# Nanobody mutations against a Bacteroidota UPF0033 domain-containing protein

Target sequence: MYSAGNPVSTFLLYFCWSYIFTLMQIVDTKGQQCPAPLIATKRALKEAHIGESFQIITDNQSSFNNISRFLKDNKTEFSSGESNGVWTLTITKKTSELVTAEPEKYCTDEIPLFTMGDFVIAFTSDKMGDGDEELGHLLMGNFIKAIKDLDVLPRKMVFYNKGVTLGTDESPVIDHLKEIERMGVTMLLCSTCVQYYSLEEKIKIGTLSNMFEIAQIMASASNVVKP

Starting nanobody (both chains numbered sequentially): DVQLVESGGGLVQPGGSLRLSCAASGDTSGVFLMGWYRQAPGKQRELVATISRSGYTKYADSVKGRFTISRDNAKNTVYLQMNSLRPEDTAVYYCNAKSAADYREDIDYWGQGTLVTVSS

This is the structural model for those sequences.
Amino acid sequence: MYSAGNPVSTFLLYFCWSYIFTLMQIVDTKGQQCPAPLIATKRALKEAHIGESFQIITDNQSSFNNISRFLKDNKTEFSSGESNGVWTLTITKKTSELVTAEPEKYCTDEIPLFTMGDFVIAFTSDKMGDGDEELGHLLMGNFIKAIKDLDVLPRKMVFYNKGVTLGTDESPVIDHLKEIERMGVTMLLCSTCVQYYSLEEKIKIGTLSNMFEIAQIMASASNVVKP
Amino acid sequence: DVQLVESGGGLVQPGGSLRLSCAASGDTSGVFLMGWYRQAPGKQRELVATISRSGYTKYADSVKGRFTISRDNAKNTVYLQMNSLRPEDTAVYYCNAKSAADYREDIDYWGQGTLVTVSS
Repeated sequence: MYSAGNPVSTFLLYFCWSYIFTLMQIVDTKGQQCPAPLIATKRALKEAHIGESFQIITDNQSSFNNISRFLKDNKTEFSSGESNGVWTLTITKKTSELVTAEPEKYCTDEIPLFTMGDFVIAFTSDKMGDGDEELGHLLMGNFIKAIKDLDVLPRKMVFYNKGVTLGTDESPVIDHLKEIERMGVTMLLCSTCVQYYSLEEKIKIGTLSNMFEIAQIMASASNVVKP
Repeated sequence: DVQLVESGGGLVQPGGSLRLSCAASGDTSGVFLMGWYRQAPGKQRELVATISRSGYTKYADSVKGRFTISRDNAKNTVYLQMNSLRPEDTAVYYCNAKSAADYREDIDYWGQGTLVTVSS
């Protein structure tokens, strides 16, 4: 079944030919401004039966990003696709657990814009903390994986001393760092350190910087996090 | 300032060996990397090898397995052991030192160069 007020998409027409098996509810939010698409998403989740799939359609990147973040924060699985500036999110309700997130809190994010905090993370090493080496590497890996899921992202990340090795093609966290950089986080690596460790051709994220620039960034930050 | 003095160049037959030395003097407290570059006639200067104060090394692909860079920190001296020399290795070899004494940018210092000729 589909909304009477919305045109049928190419994707919906394909599913109409599959009627003998299931009908999928479609919630068209094209032209709507935040928080309306999120309110519609929350209502559809509440009204769906366990095991039921439904679609949310939106016509701008900001709405797509906001709905996606809302669903991820509520641990709701979905798939998505885009065609000609129209995004379709397909959501399956797998639990009766009540969605408690407040839709209006999700109205601020756009790609490539994320909520940025007024802090800098400084990576002095490829290990988190001082202690056992193998545990330190595991903890640093998990710390970096978690950054994209924090409530706010760091504005900048700086790398110096052995920390520059995290930014190399052989680093176990390189793909995570590339993702964080694509989210708009500025990454700076100490040029002296990269040369010291002979890593010039191996660095795959950020830009090389000097100690004055790194010191200025750290001194100007409202908070410096050093894992 | 840092002064660099190279020695050990000369004429050698293909397959032979030479050992270059580069002694650094002056204000070497900020020097974090030393190495060798070479320039053949009509070509651009190219990296041969570098070594950090604690021993991290880098080599150009063309010399891997044949050349070995080393250093004596007590003497502020780096060495380039060149084995299995080829005519293509003929060049002026320049010692380089990079210093972090200036926190705004690293400073390169160069020696005057020493000629290596590989010829029958």

All structures and binding outcomes here came from computation, and none was measured.

## CDR3 at target Thr192 and Gln195

In the Asp106 to Met design, predicted recognition of the target was far poorer. The binder's Asp106 had hydrogen-bonded to target Thr192 and Gln195, bonds that a largely nonpolar methionine is ill suited to replace. The mutant could not be placed reliably, so its contacts were unknown.

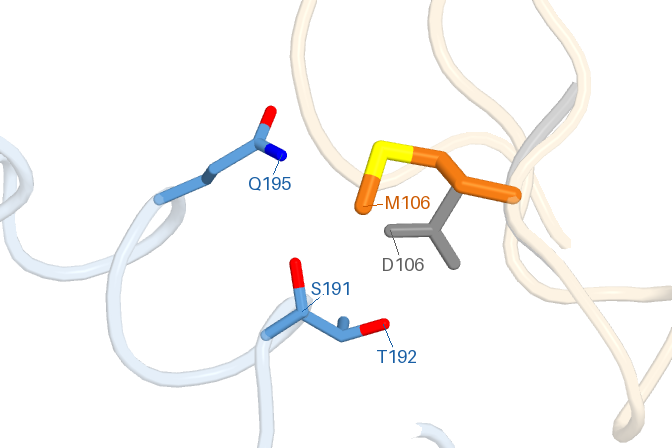
Binder Asp106 (gray) to Met (orange), with target Ser191, Thr192 and Gln195 (blue). Throughout, dashed lines are the polar contacts of just the one model drawn; the text counts only contacts that most of the models share.

## CDR2 at target Tyr196

Computed against the parent sequence, still the starting nanobody, Ser52 to Thr was strongly negative for binding. The serine had rested against target Tyr196. No dependable pose emerged, but threonine retains a hydroxyl, so its extra methyl group may have crowded the site.

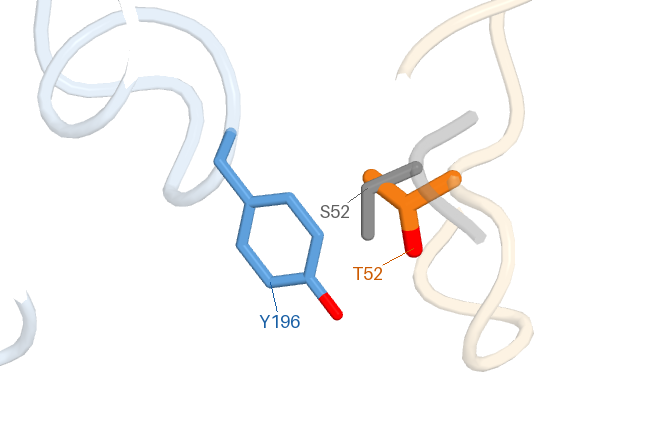
Binder Ser52 to Thr, with target Tyr196.

The Ser52 to Arg design also underperformed the parent sequence by a wide margin in predicted binding. Its placement was likewise uncertain. A long, charged side chain plausibly could not fit where serine had met target Tyr196.

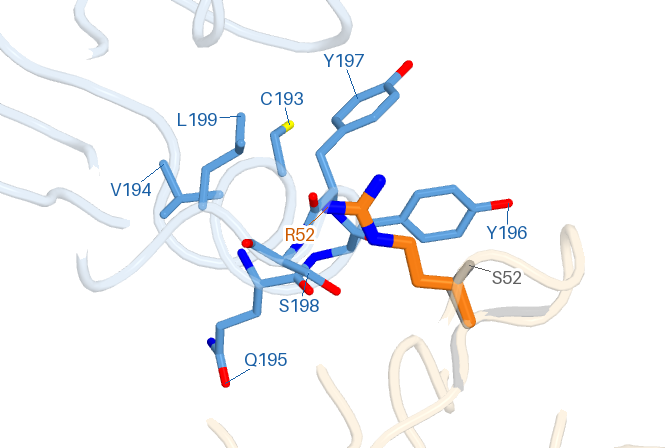
Binder Ser52 to Arg, laid onto the parent's pose, with target residues Cys193 through Leu199.

Arg53 to Tyr gave essentially no change in predicted affinity. Both side chains only grazed target Tyr196, which suggested that neither the charge nor the ring contributed much.

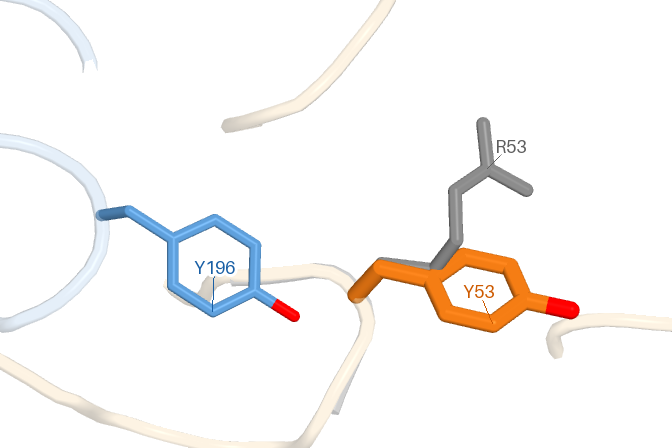
Binder Arg53 to Tyr beside target Tyr196, with the parent laid onto the new pose.

## CDR3 at target Asn210 and Phe212

Compared with the parent sequence, the binder carrying Arg104 to His showed about the same computed affinity. Histidine preserved both the backbone hydrogen bond to target Asn210 and the packing against target Phe212. Neither interaction appeared to require arginine's length or charge.

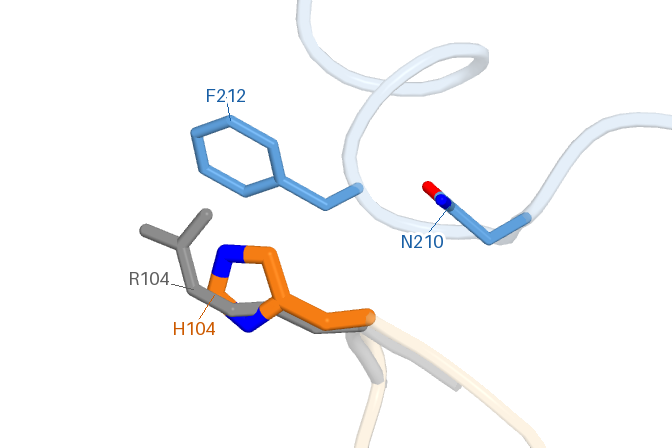
Binder Arg104 to His, with target Asn210 and Phe212.

## CDR2 at target Tyr196, Glu200 and Glu201

In the Ser54 to Gly design, predicted recognition was better, and this design became the parent sequence. Serine had packed against target Tyr196 and hydrogen-bonded to it through both side chain and backbone. Glycine kept only the backbone bond, while binder Ser52 gained a hydrogen bond to the backbone of Tyr196. Removing the side chain may have let the loop settle more favorably around the tyrosine.

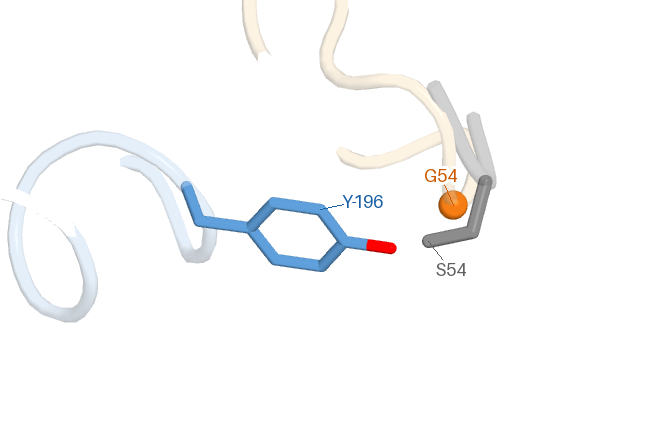
Binder Ser54 to Gly, with target Tyr196.

Against this new parent, Lys58 to Arg was computed to be flat for binding. Arginine retained lysine's salt bridges to target Glu200 and Glu201 and added packing against Glu200. Either positive side chain seemed to suit this acidic patch.

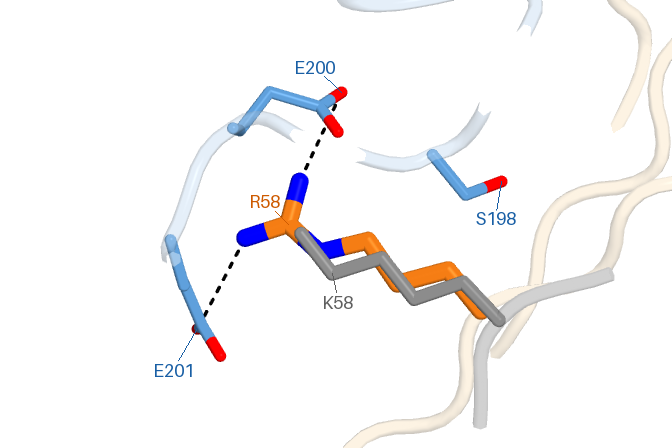
Binder Lys58 to Arg, with target Ser198, Glu200 and Glu201.

## CDR3 beside target Gln195

The modelled binding of the Asp106 to Thr design fell short of the parent's. Aspartate's hydrogen bonds to target Thr192 and Gln195 gave way to marginal contact, and binder Lys98 no longer packed against Gln195. Together with the methionine result, this suggested that the site favored a carboxylate, whose two accepting oxygens a single hydroxyl could not replace.

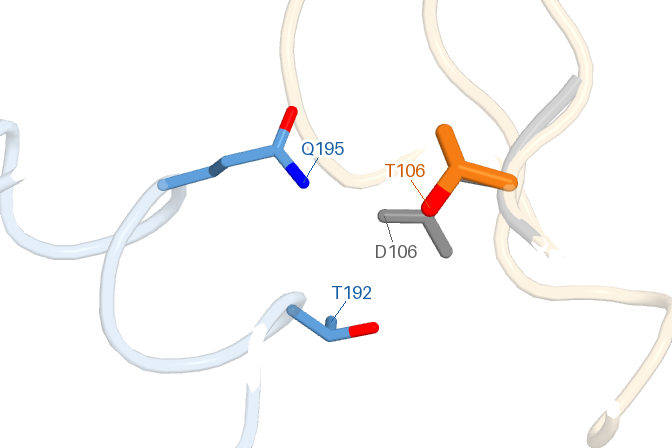
Binder Asp106 to Thr beside target Thr192 and Gln195, with the parent laid onto the new pose.

## The CDR2 turn at target Tyr196

Gly54 to Val produced a large loss in predicted affinity. Valine packed against target Tyr196 but lacked glycine's backbone hydrogen bond to it. Binder Ser52 also lost its bond to the Tyr196 backbone, and binder Lys58 its salt bridge to target Glu201. The branched side chain probably disturbed the seating of the loop.

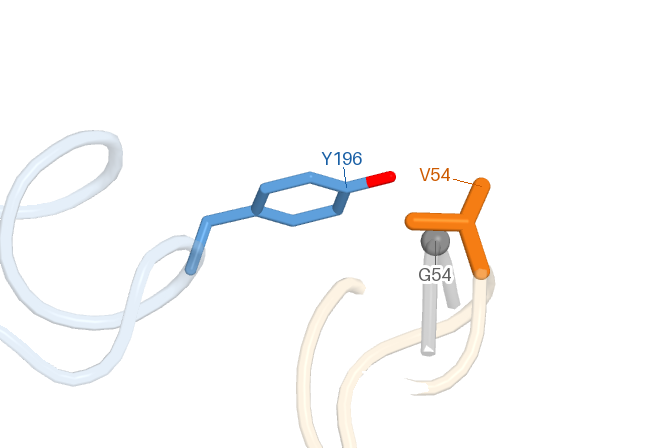
Binder Gly54 to Val, with target Tyr196.

## CDR3 at target Met211 and Phe212

Relative to the parent sequence, the binder carrying Tyr103 to Pro showed a predicted gain in affinity. It became the new parent, with Gly54 retained. Tyrosine had packed against target Phe212 and, in the outgoing parent, formed backbone-to-backbone hydrogen bonds with target Met211 and Phe212. Proline kept those bonds and gave up the packing. The contacts alone did not explain the gain, though proline's ring may have held the loop in a shape suited to backbone pairing.

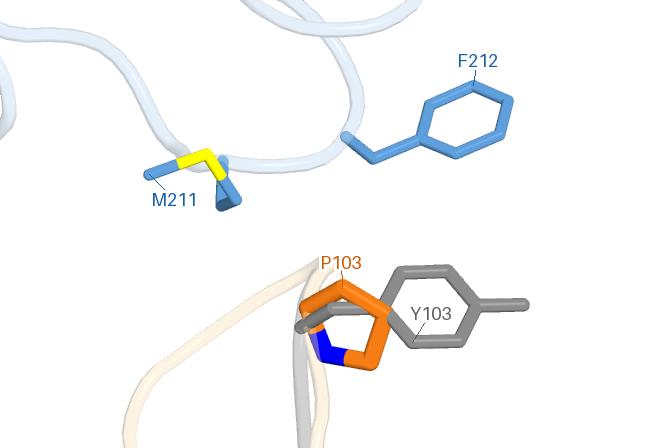
Binder Tyr103 to Pro, with target Met211 and Phe212.

## CDR2 along target Tyr196 to Glu201

In the Ser52 to Gly design, computed recognition of the target was poorer. The parent's serine had packed against target Tyr196 and hydrogen-bonded to its backbone, whereas glycine scarcely reached it. With the threonine and arginine results, this pointed to a site that needed a hydroxyl but had room for little else.

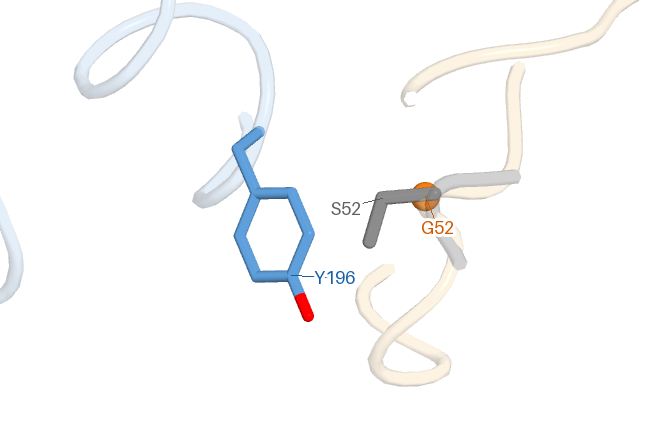
Binder Ser52 to Gly, with target Tyr196.

Arg53 to Met was computed to be neutral for binding against the parent sequence. Methionine, like arginine and tyrosine before it, only brushed target Tyr196, consistent with a position at the edge of the interface.

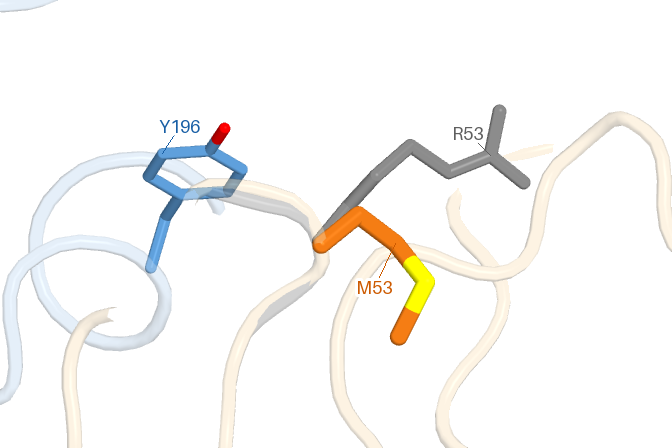
Binder Arg53 to Met, with target Tyr196.

With Pro103 now present, a repeat of Lys58 to Arg paralleled the parent sequence in predicted binding. In this parent, lysine formed a salt bridge only with target Glu200. Arginine bridged both Glu200 and Glu201 and packed against Glu200, but the added contacts brought no clear advantage.

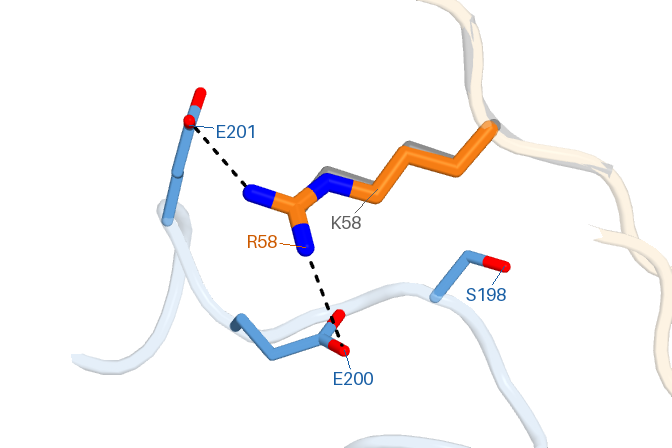
Binder Lys58 to Arg beside target Ser198, Glu200 and Glu201, with the parent laid onto the new pose.

## The CDR3 backbone at target Phe212

Pro103 to His resulted in a loss of predicted affinity. Histidine kept the hydrogen bonds to the backbone of target Met211 and Phe212 and restored packing against Phe212. Both aromatic residues tried here thus made that contact yet ranked below proline, suggesting that backbone shape mattered more than ring packing.

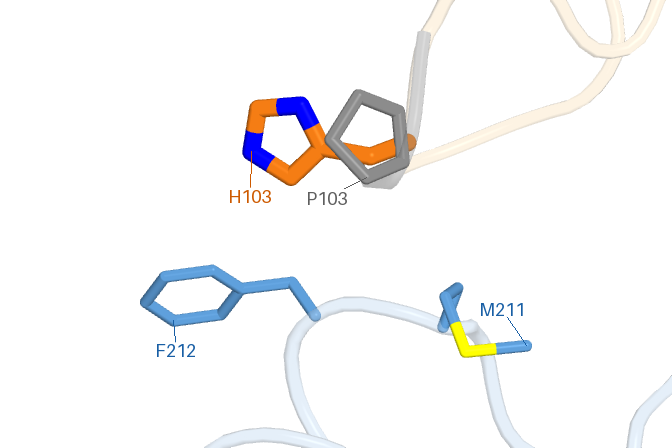
Binder Pro103 to His, with target Met211 and Phe212.

## The CDR2 backbone at target Tyr196

Compared with the parent sequence, the binder carrying Gly54 to Lys showed a large loss of modelled affinity. Like valine, lysine packed against target Tyr196 at the expense of the backbone hydrogen bond. Only glycine and serine had maintained that bond, which implied that the turn had little room for a side chain.

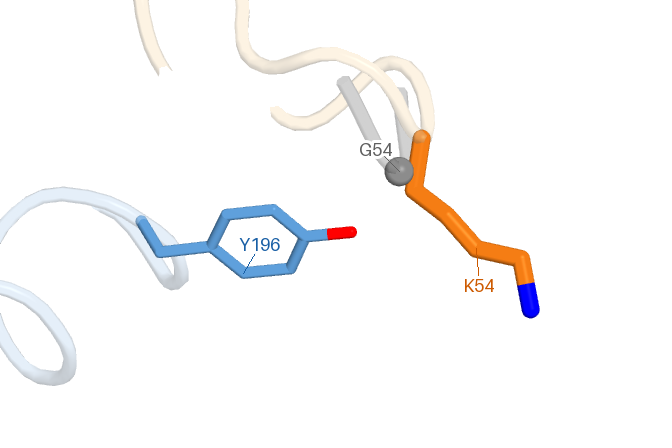
Binder Gly54 to Lys, with target Tyr196.

## The interface as a whole

The best design combined Ser54 to Gly with Tyr103 to Pro. It was predicted to bind far better than the starting nanobody, and its interface was modelled with moderate confidence.

Final sequence: DVQLVESGGGLVQPGGSLRLSCAASGDTSGVFLMGWYRQAPGKQRELVATISRGGYTKYADSVKGRFTISRDNAKNTVYLQMNSLRPEDTAVYYCNAKSAADPREDIDYWGQGTLVTVSS

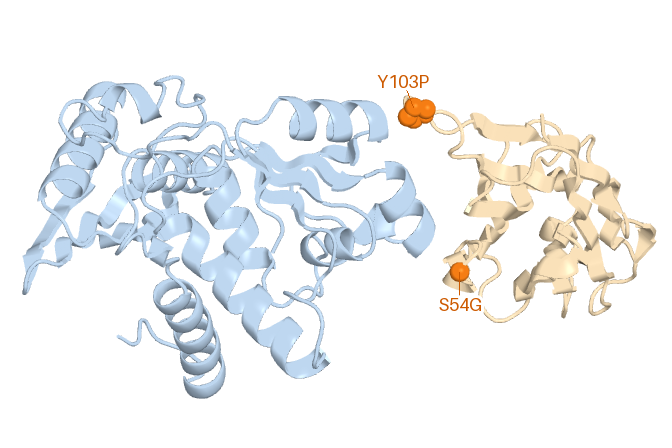
The final complex, with the target in pale blue, the binder in pale orange and the side chains that differ from the start as orange spheres.

The predictions favored a close fit around target Tyr196, with serine at binder position 52 and glycine at 54 supplying hydrogen bonds. Binder Phe32 in CDR1 packed against target Thr192, Gln195 and Tyr196, and binder Tyr56 against target Tyr196 and Tyr197, though neither was varied. In CDR3, the models preferred aspartate at 106 for bonding to target Thr192 and Gln195, and proline at 103 for pairing with the backbone of target Met211 and Phe212.

Other binder positions were more permissive. Lysine or arginine served at 58, opposite target Glu200, although no uncharged residue was tested. Arginine or histidine served at 104, against target Asn210 and Phe212, and position 53 tolerated both substitutions tried.

The predictions argued against enlarging binder positions 52 or 54, removing the Ser52 hydroxyl, replacing the Asp106 carboxylate, or exchanging Pro103 for an aromatic residue. Overall, they favored preserved hydrogen bonds and compact loop residues over added side-chain packing.